Designing a Minibinder Against ComEA

The target is ComEA, a DNA-binding protein involved in bacterial DNA uptake, here from a member of the Terrabacteria group. The site spans a loop bearing phenylalanine and proline and a neighboring helical surface that mixes nonpolar side chains with lysines and acidic residues.

Target sequence: MKRLLIVFLCLLSFCQSQSYIDFREINQDKIHIVIVTEQQERKEMMVKVNSTIKDIAKMIPIDFQKRRYNPNQVLHDGDVLFLNSKVPSKISLNEADLKELMKLKGVGKKMAQRILEYRKEKGLFQKLEDLQKVKGIGDKKYEELKDQITL

The starting design is a 93-residue minibinder that meets this site with its second helix and the acidic loop that follows.

Starting sequence: RERMRRQLRRMARRLIRIYRRYRRVRQRGEDDEELRNEYYIMRMEFKYYYQDYYIKYLDDDDDDDDDNYIDFSAIDDDMSDDEFENIFRDVLQ

Predicted starting complex, target first:
């Protein structure tokens, strides 16, 4: 018979404040995301942990010409993905690259890099005020930036 | 690192090939929505891979180094094949 099965069952027993739940918890690692459609409807989805925007694009249509997200951006629990129109004259925190972020008045290369690192590590910005969670962006800097940016 | 640069060259060549197909379809007055979205997905994949490469290996040299960064906002759908390919010349070398 299978020695691997016996070892596997013993591991489950060792961790067995959880029973077989450890095995099911691995399979149940999902996150909750929200899609805002072109009609501004909010739709909730459950997707696997570490899903990217490209993975979501396989399940719902995303027009990358209109919303130029990084297809490899990893989504986090509670992320909101906007597919509706944005203000054309403002720079999207969630779609801008390094050079686009540097077009923001008062944002240099290092600050733009920190914004990009925040987005990579923490997921999409959900509120403009979350920009203040980026190192070097406090209340005063945010007030200078808020009219130039959008989600 | 040489492996990221090699990957960038492969991605750039694929992006140039799909752009040529996309442009020819558009020149015929047609709109192939799947091809268009495939092109934009590949373009965004290249853009962010290039950005990571640039930040990791090319940043911090010279005040004028921004001249070597690809300006993806300058790309439009009406560029000639030669103009589009020229955007990536430093990557293709």
């Amino acid at each position: 018979m299978k020695r691997l099965l016996i070892v596997f069952l013993c591991l489950l027993s060792f961790c067995q404040s959880q029973s077989y739940i450890d095995f099911r918890e691995i399979n149940q690692d999902k996150i909750h995301i929200v899609i805002v459609t072109e009609q501004q409807e909010r739709k909730e989805m459950m997707v696997k942990v570490n899903s990217t925007i490209k993975d979501i694009a396989k399940m719902i249509p995303i027009d990358f010409q209109k919303r130029r997200y990084n297809p490899n951006q990893v989504l986090h629990d509670g992320d909101v993905l906007f597919l509706n129109s944005k203000v054309p004259s403002k720079i999207s925190l969630n779609e801008a690259d390094l050079k686009e972020l540097m077009k923001l008045k008062g944002v240099g290369k290092k600050m733009a890099q920190r914004i990009l690192e925040y987005r990579k590590e923490k997921g999409l910005f959900q509120k403009l005020e979350d920009l203040q969670k980026v190192k070097g962006i406090g209340d005063k800097k945010y007030e200078e930036l808020k009219d130039q940016i959008t989600l | 690192r040489e492996r990221m640069r090699r990957q960038l060259r492969r991605m750039a060549r694929r992006l140039i090939r799909i752009y040529r197909r996309y442009r020819r379809v558009r020149q015929r007055g047609e709109d192939d929505e799947e091809l268009r979205n495939e092109y934009y997905i590949m373009r965004m994949e290249f853009k962010y891979y290039y950005q990571d490469y640039y930040i990791k290996y090319l940043d911090d040299d010279d005040d004028d180094d921004d001249d070597n960064y690809i300006d993806f906002s300058a790309i439009d759908d009406d560029m000639s094949d030669d103009e589009f390919e020229n955007i990536f010349r430093d990557v293709l070398q």

All structures here are computed models of the target with the binder, and all outcomes are predictions drawn from them rather than measurements. Each round compares one substitution with the baseline, the best design up to that point.

1. Round 1 assesses Y69R, and the binder is predicted to perform like the baseline. The binder's loop residue Tyr69 rests against target Lys99, whereas arginine finds no lasting partner. Hydrogen bonds also shift along the binder's helix, with gains perhaps balancing losses. Tyrosine stays.

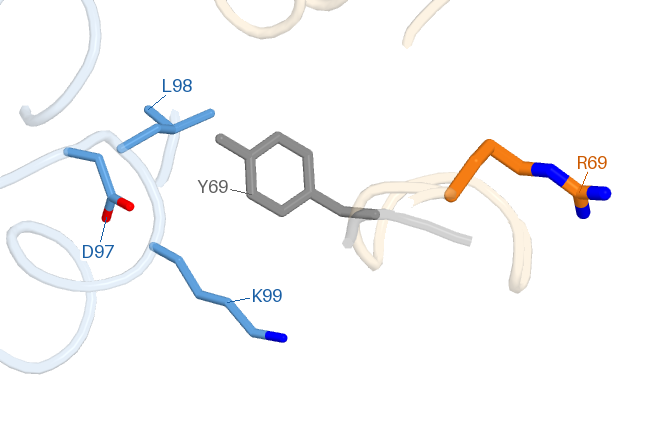
Y69R, with the old side chain in gray, the new one in orange, and target Asp97, Leu98 and Lys99 in blue. These views use one predicted model apiece and draw its polar contacts as dashes; the text counts only contacts that most of the models share.

2. The binder is changed by E45D, and predicted binding is impaired. Binder Glu45, on the second helix, lies against target Lys54 and Pro71 and forms a salt bridge with the lysine. The shorter aspartate keeps the bridge and adds a hydrogen bond to target Asn72, but loses the packing against Lys54. Binder Tyr54 also leaves target Leu98. These contacts do not settle the cause, and Glu45 stays.

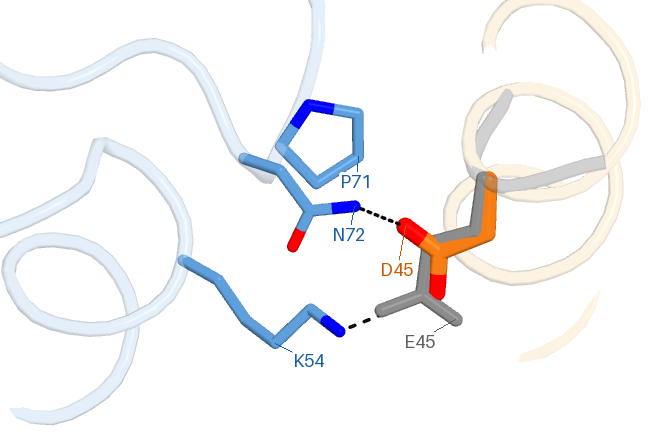
E45D beside target Lys54, Pro71 and Asn72.

3. Relative to the baseline, D66L makes a better predicted binder. Asp66, in the binder's loop, only grazes the target, while leucine settles among target Leu98, Lys99, Met102 and Lys109. Lysines have long hydrocarbon stems beneath their charges, so this patch probably rewards a nonpolar side chain that shields it from water. Although binder Asp52 loses its salt bridge to target Lys120, Leu66 enters the baseline.

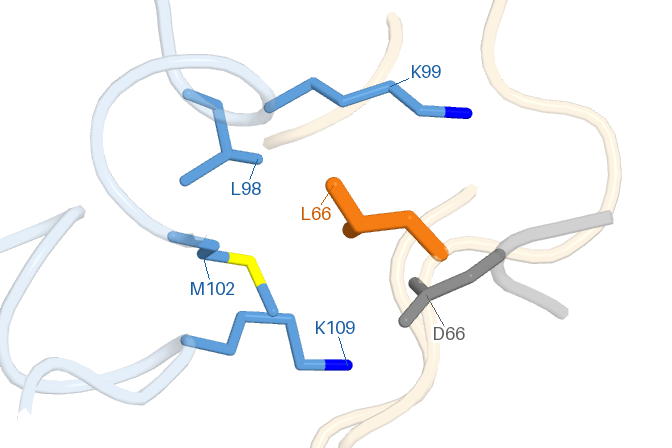
D66L among target Leu98, Lys99, Met102 and Lys109.

4. With K47D, the binder is expected to match the baseline. Binder Lys47, on the helix, touches target Asp97 and pairs with target Glu100; aspartate pairs with target Arg68 instead. Either charge can find a partner here, which may explain the even trade. Lys47 is retained.

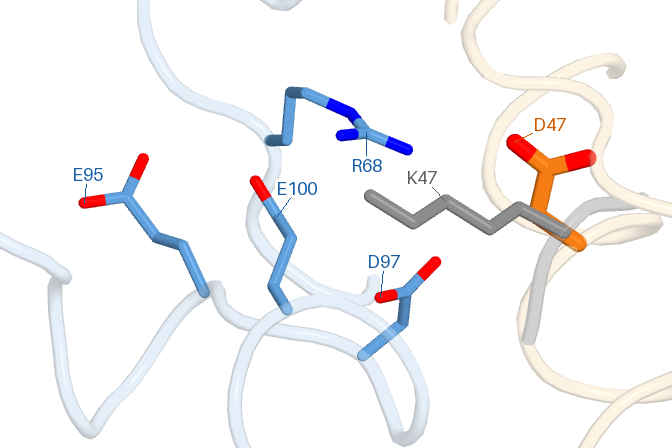
K47D with target Arg68, Glu95, Asp97 and Glu100.

5. The substitution E45S has no net effect on computed binding. Serine gives up the salt bridge to target Lys54 and only brushes target Pro71 and Asn72, while binder Asp52 regains target Lys120. Lost packing alone therefore seems unlikely to explain round 2, where aspartate may have held its charge in an awkward place. The baseline keeps Glu45.

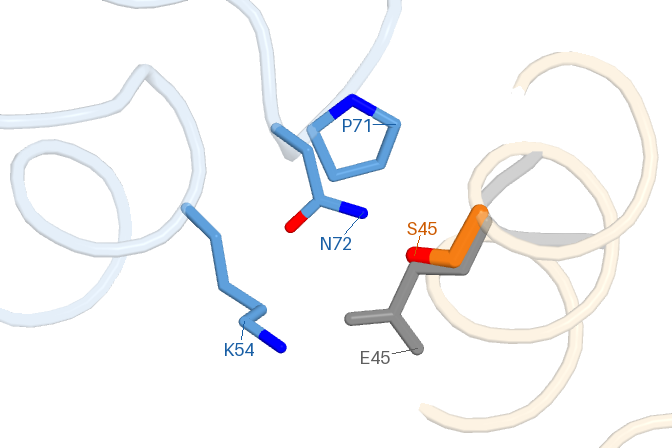
E45S near target Lys54, Pro71 and Asn72.

6. Compared with the baseline, S73E yields a better binder in the model. The hydrogen bond from the binder's loop residue Ser73 to target Lys103 becomes a salt bridge, which plausibly outweighs repulsion from nearby target Glu100. Binder Asp64 and Asp65 also gain hydrogen bonds to target Lys109, and binder Asp52 pairs with target Lys120, so some of the benefit may be indirect. Glu73 is carried forward.

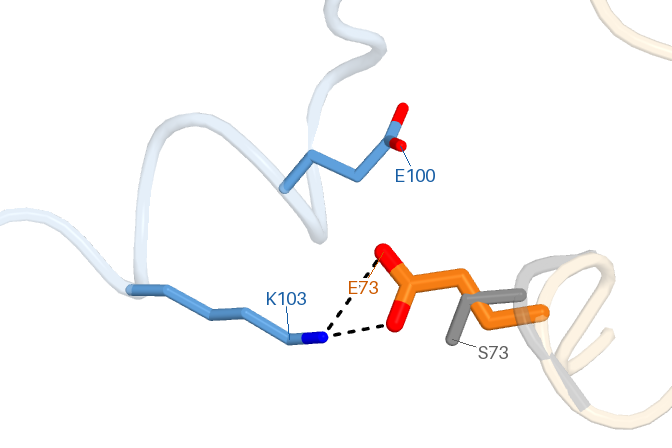
S73E beside target Glu100 and Lys103.

7. This round tests I41V, and predicted performance is level with the baseline. Binder Ile41, on the helix, contacts target Phe64 and Pro71. Valine, one carbon smaller, reaches only Phe64, which appears to be enough. Ile41 remains.

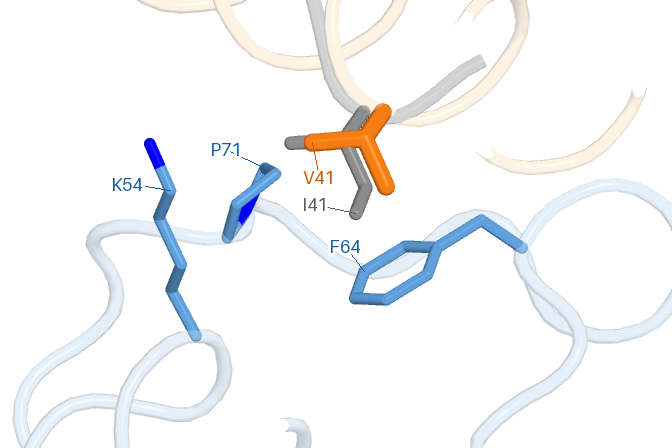
I41V with target Lys54, Phe64 and Pro71.

8. The binder receives L66D, and modelled binding weakens. Restoring aspartate removes the packing against target Leu98, Lys99, Met102 and Lys109, and binder Asp60, Asp64 and Asp65 lose their hydrogen bonds to that last lysine. This suggests that leucine both covers the patch and steadies the surrounding loop. Leu66 stays.

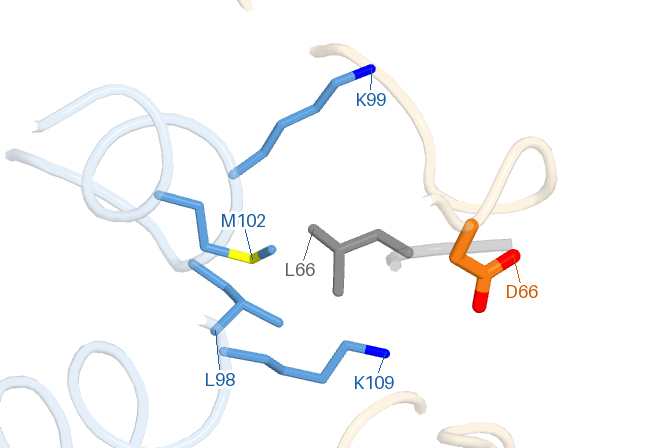
L66D among target Leu98, Lys99, Met102 and Lys109.

9. Relative to the baseline, D65S gives a binder predicted to be equivalent. This position in the binder's loop hydrogen-bonds to target Lys109 through its backbone, and serine does the same, so the side chain probably matters little. Asp65 is kept.

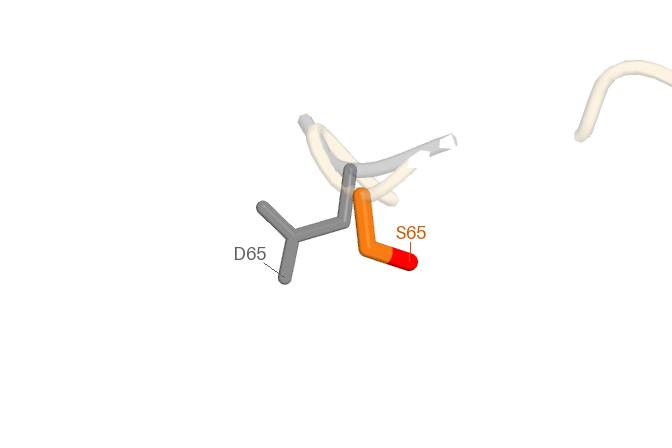
D65S, with no target residue close enough to be drawn.

10. When Y69H is assessed, the binder is predicted to fall far short of the baseline. Binder Tyr69 now hydrogen-bonds to target Asp97 as well as lying against target Lys99. Histidine holds neither contact, and binder Leu66 slips away from target Leu98 and Lys109. Arginine was tolerated in round 1, but that baseline lacked both Leu66 and the bond to Asp97, so tyrosine may have since become a support for the loop. It is retained.

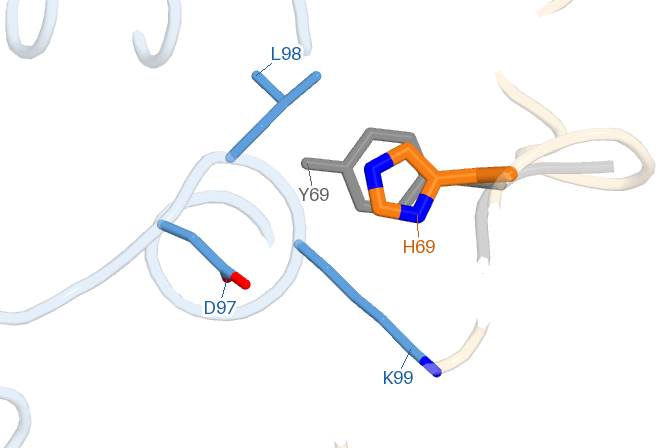
Y69H beside target Asp97, Leu98 and Lys99.

11. The binder is changed by L66H, and a loss of predicted binding follows. Histidine still meets target Met102 and Lys109 but no longer Leu98 or Lys99, and the backbones of binder Asp60 and Asp63 release Lys109. A flat, polar ring seems to suit this patch less well than a branched hydrocarbon. The baseline keeps Leu66.

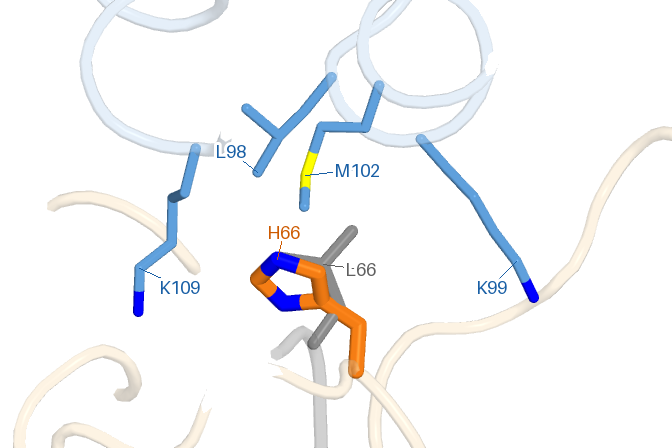
L66H among target Leu98, Lys99, Met102 and Lys109.

12. Set against the baseline, D52E makes a comparable binder in the model. At this position on the binder's helix, both acids form a salt bridge with target Lys120, whose flexibility presumably absorbs the extra length. Asp52 stays.

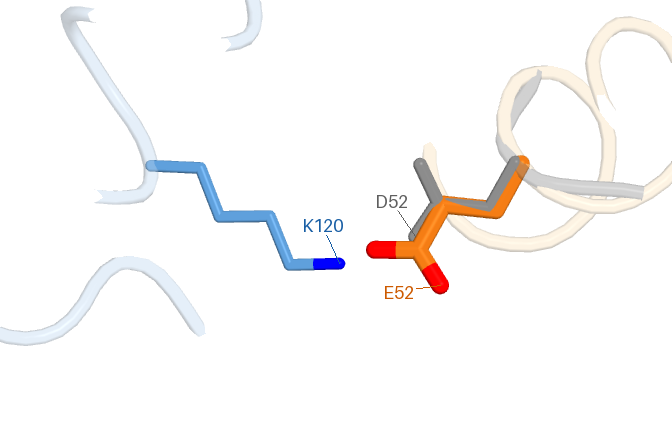
D52E next to target Lys120.

13. With Y48F, the binder is predicted to outperform the baseline. Binder Tyr48, on the helix, sits against target Asn70 and Asp97 and hydrogen-bonds to the backbone of target Glu95. Phenylalanine loses that bond, keeps the packing and adds target Ala96. A hydroxyl must shed water to enter an interface, and its bond here may not repay that cost; the plain ring may also fit more closely. Phe48 joins the baseline.

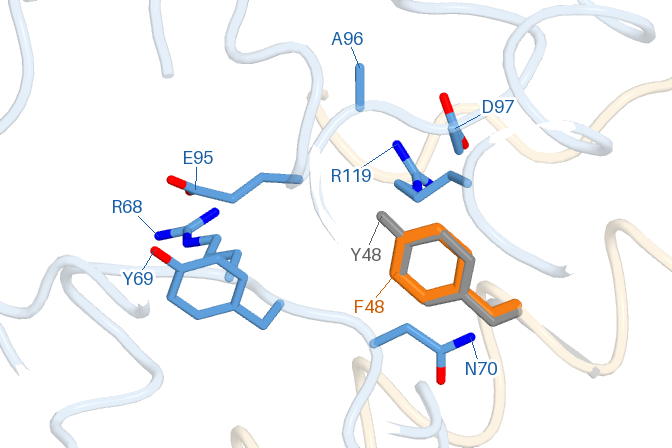
Y48F with nearby target residues, including Asn70, Glu95, Ala96 and Asp97.

14. The substitution I55N brings a large drop in computed binding. Binder Ile55, late in the helix, presses against target Leu98 and Gln113. Asparagine adds a hydrogen bond to Gln113 but abandons Leu98, and the binder's loop loses some of its hold on target Gly108 and Lys109. The new polar bond is apparently a poor replacement for nonpolar contact. Ile55 remains.

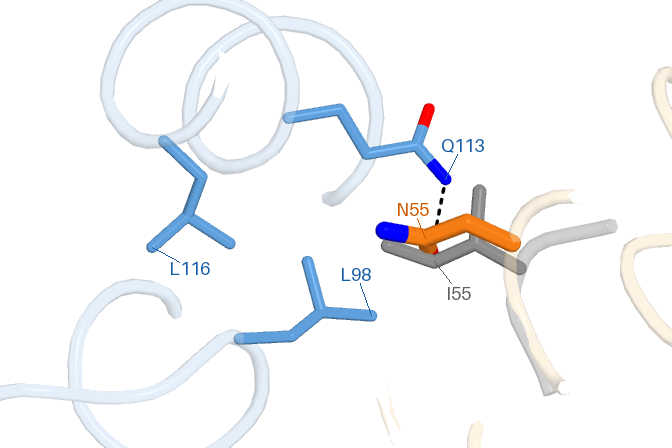
I55N with target Leu98, Gln113 and Leu116.

15. Relative to the baseline, N37R is expected to bind about equally well. Binder Asn37, on the helix, hydrogen-bonds to the backbone of target Ile62 and Phe64. The longer arginine reaches the backbone of target Ala57 instead, and binder Arg36 loses its bond to target Gln65. This end of the interface seems to accept different polar arrangements. Asn37 is kept.

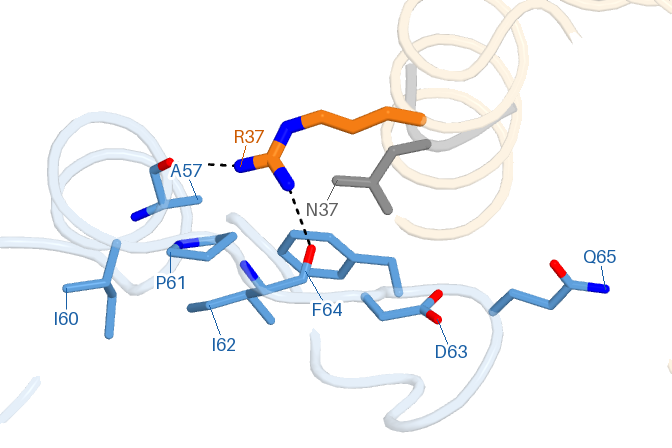
N37R near target Ala57 and the stretch from Ile60 to Gln65.

16. This round assesses D52Q, and the modelled binder underperforms the baseline. Neutral glutamine cannot replace the salt bridge to target Lys120 and makes no stable contact. Since the similarly sized glutamate was tolerated, the missing charge is the likely cause. Asp52 stays.

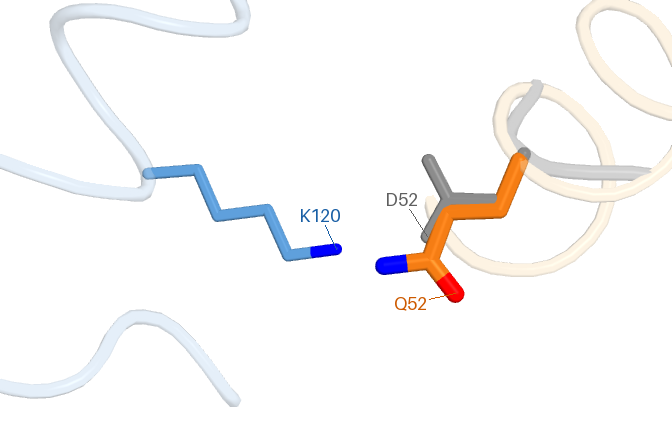
D52Q next to target Lys120.

17. The binder, now carrying Phe48, is changed by I41V, with no net effect on predicted binding. This time valine touches both target Phe64 and Pro71, as isoleucine does, so either branched side chain appears adequate. Ile41 is retained.

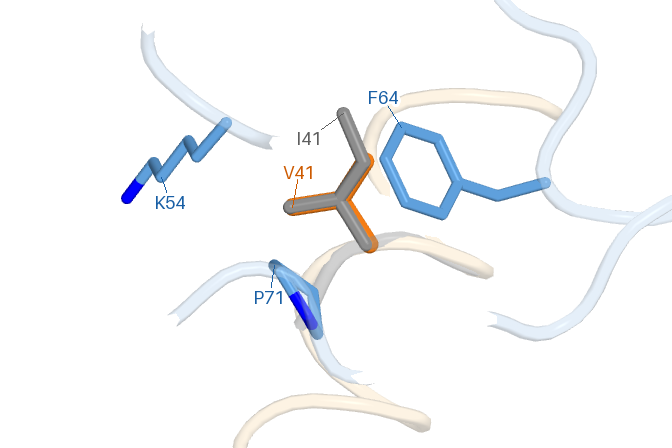
I41V beside target Lys54, Phe64 and Pro71.

18. Compared with the baseline, D64T makes an equivalent predicted binder. Binder Asp64 lies against target Gly108 and hydrogen-bonds to the backbone of target Lys109, whereas threonine merely skims target Met102. The binder's neighboring Asp63 takes over these contacts, which probably cushions the change. The baseline keeps Asp64.

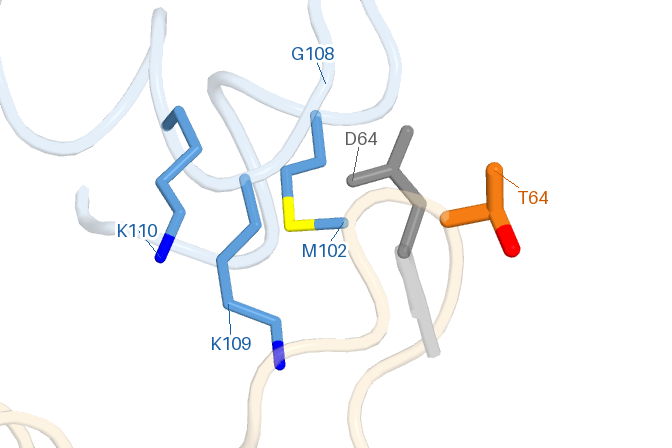
D64T with target Met102, Gly108, Lys109 and Lys110.

The best design overall carries D66L, S73E and Y48F. It is predicted to bind far better than the starting design, and its interface is modelled with confidence.

Final sequence: RERMRRQLRRMARRLIRIYRRYRRVRQRGEDDEELRNEYYIMRMEFKFYYQDYYIKYLDDDDDDDLDNYIDFEAIDDDMSDDEFENIFRDVLQ

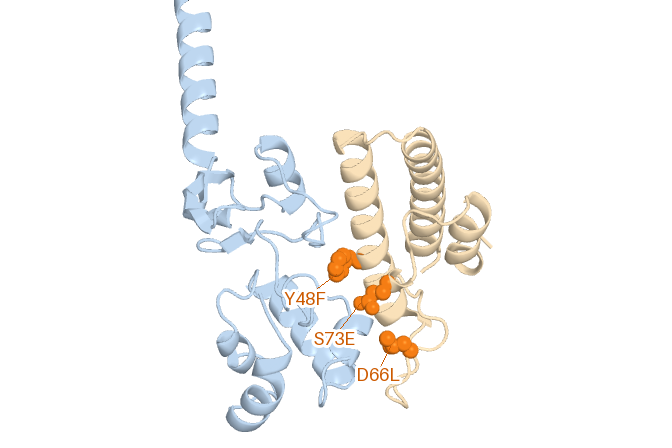
The final complex, with the target in pale blue, the binder in pale orange, and side chains that differ from the start as orange spheres.

The predictions favor a binder that covers the surface around target Leu98 with nonpolar side chains: isoleucine at binder position 55, leucine at 66 reaching toward target Met102, and phenylalanine at 48 over target Ala96 and Asp97. With Leu66 and Glu73 in place, they also favor tyrosine at binder position 69. Around this core, they prefer acids facing the target's lysines, with aspartate or glutamate at binder position 52 for Lys120 and glutamate at 73 for Lys103, although the Lys120 bridge comes and goes among the models.

Binder positions 37, 41, 47, 64 and 65 tolerate the substitutions tried, and 45 accepts serine. The predictions argue against polar replacements at 55 or 66, histidine at 69, loss of the charge at 52, and aspartate at 45.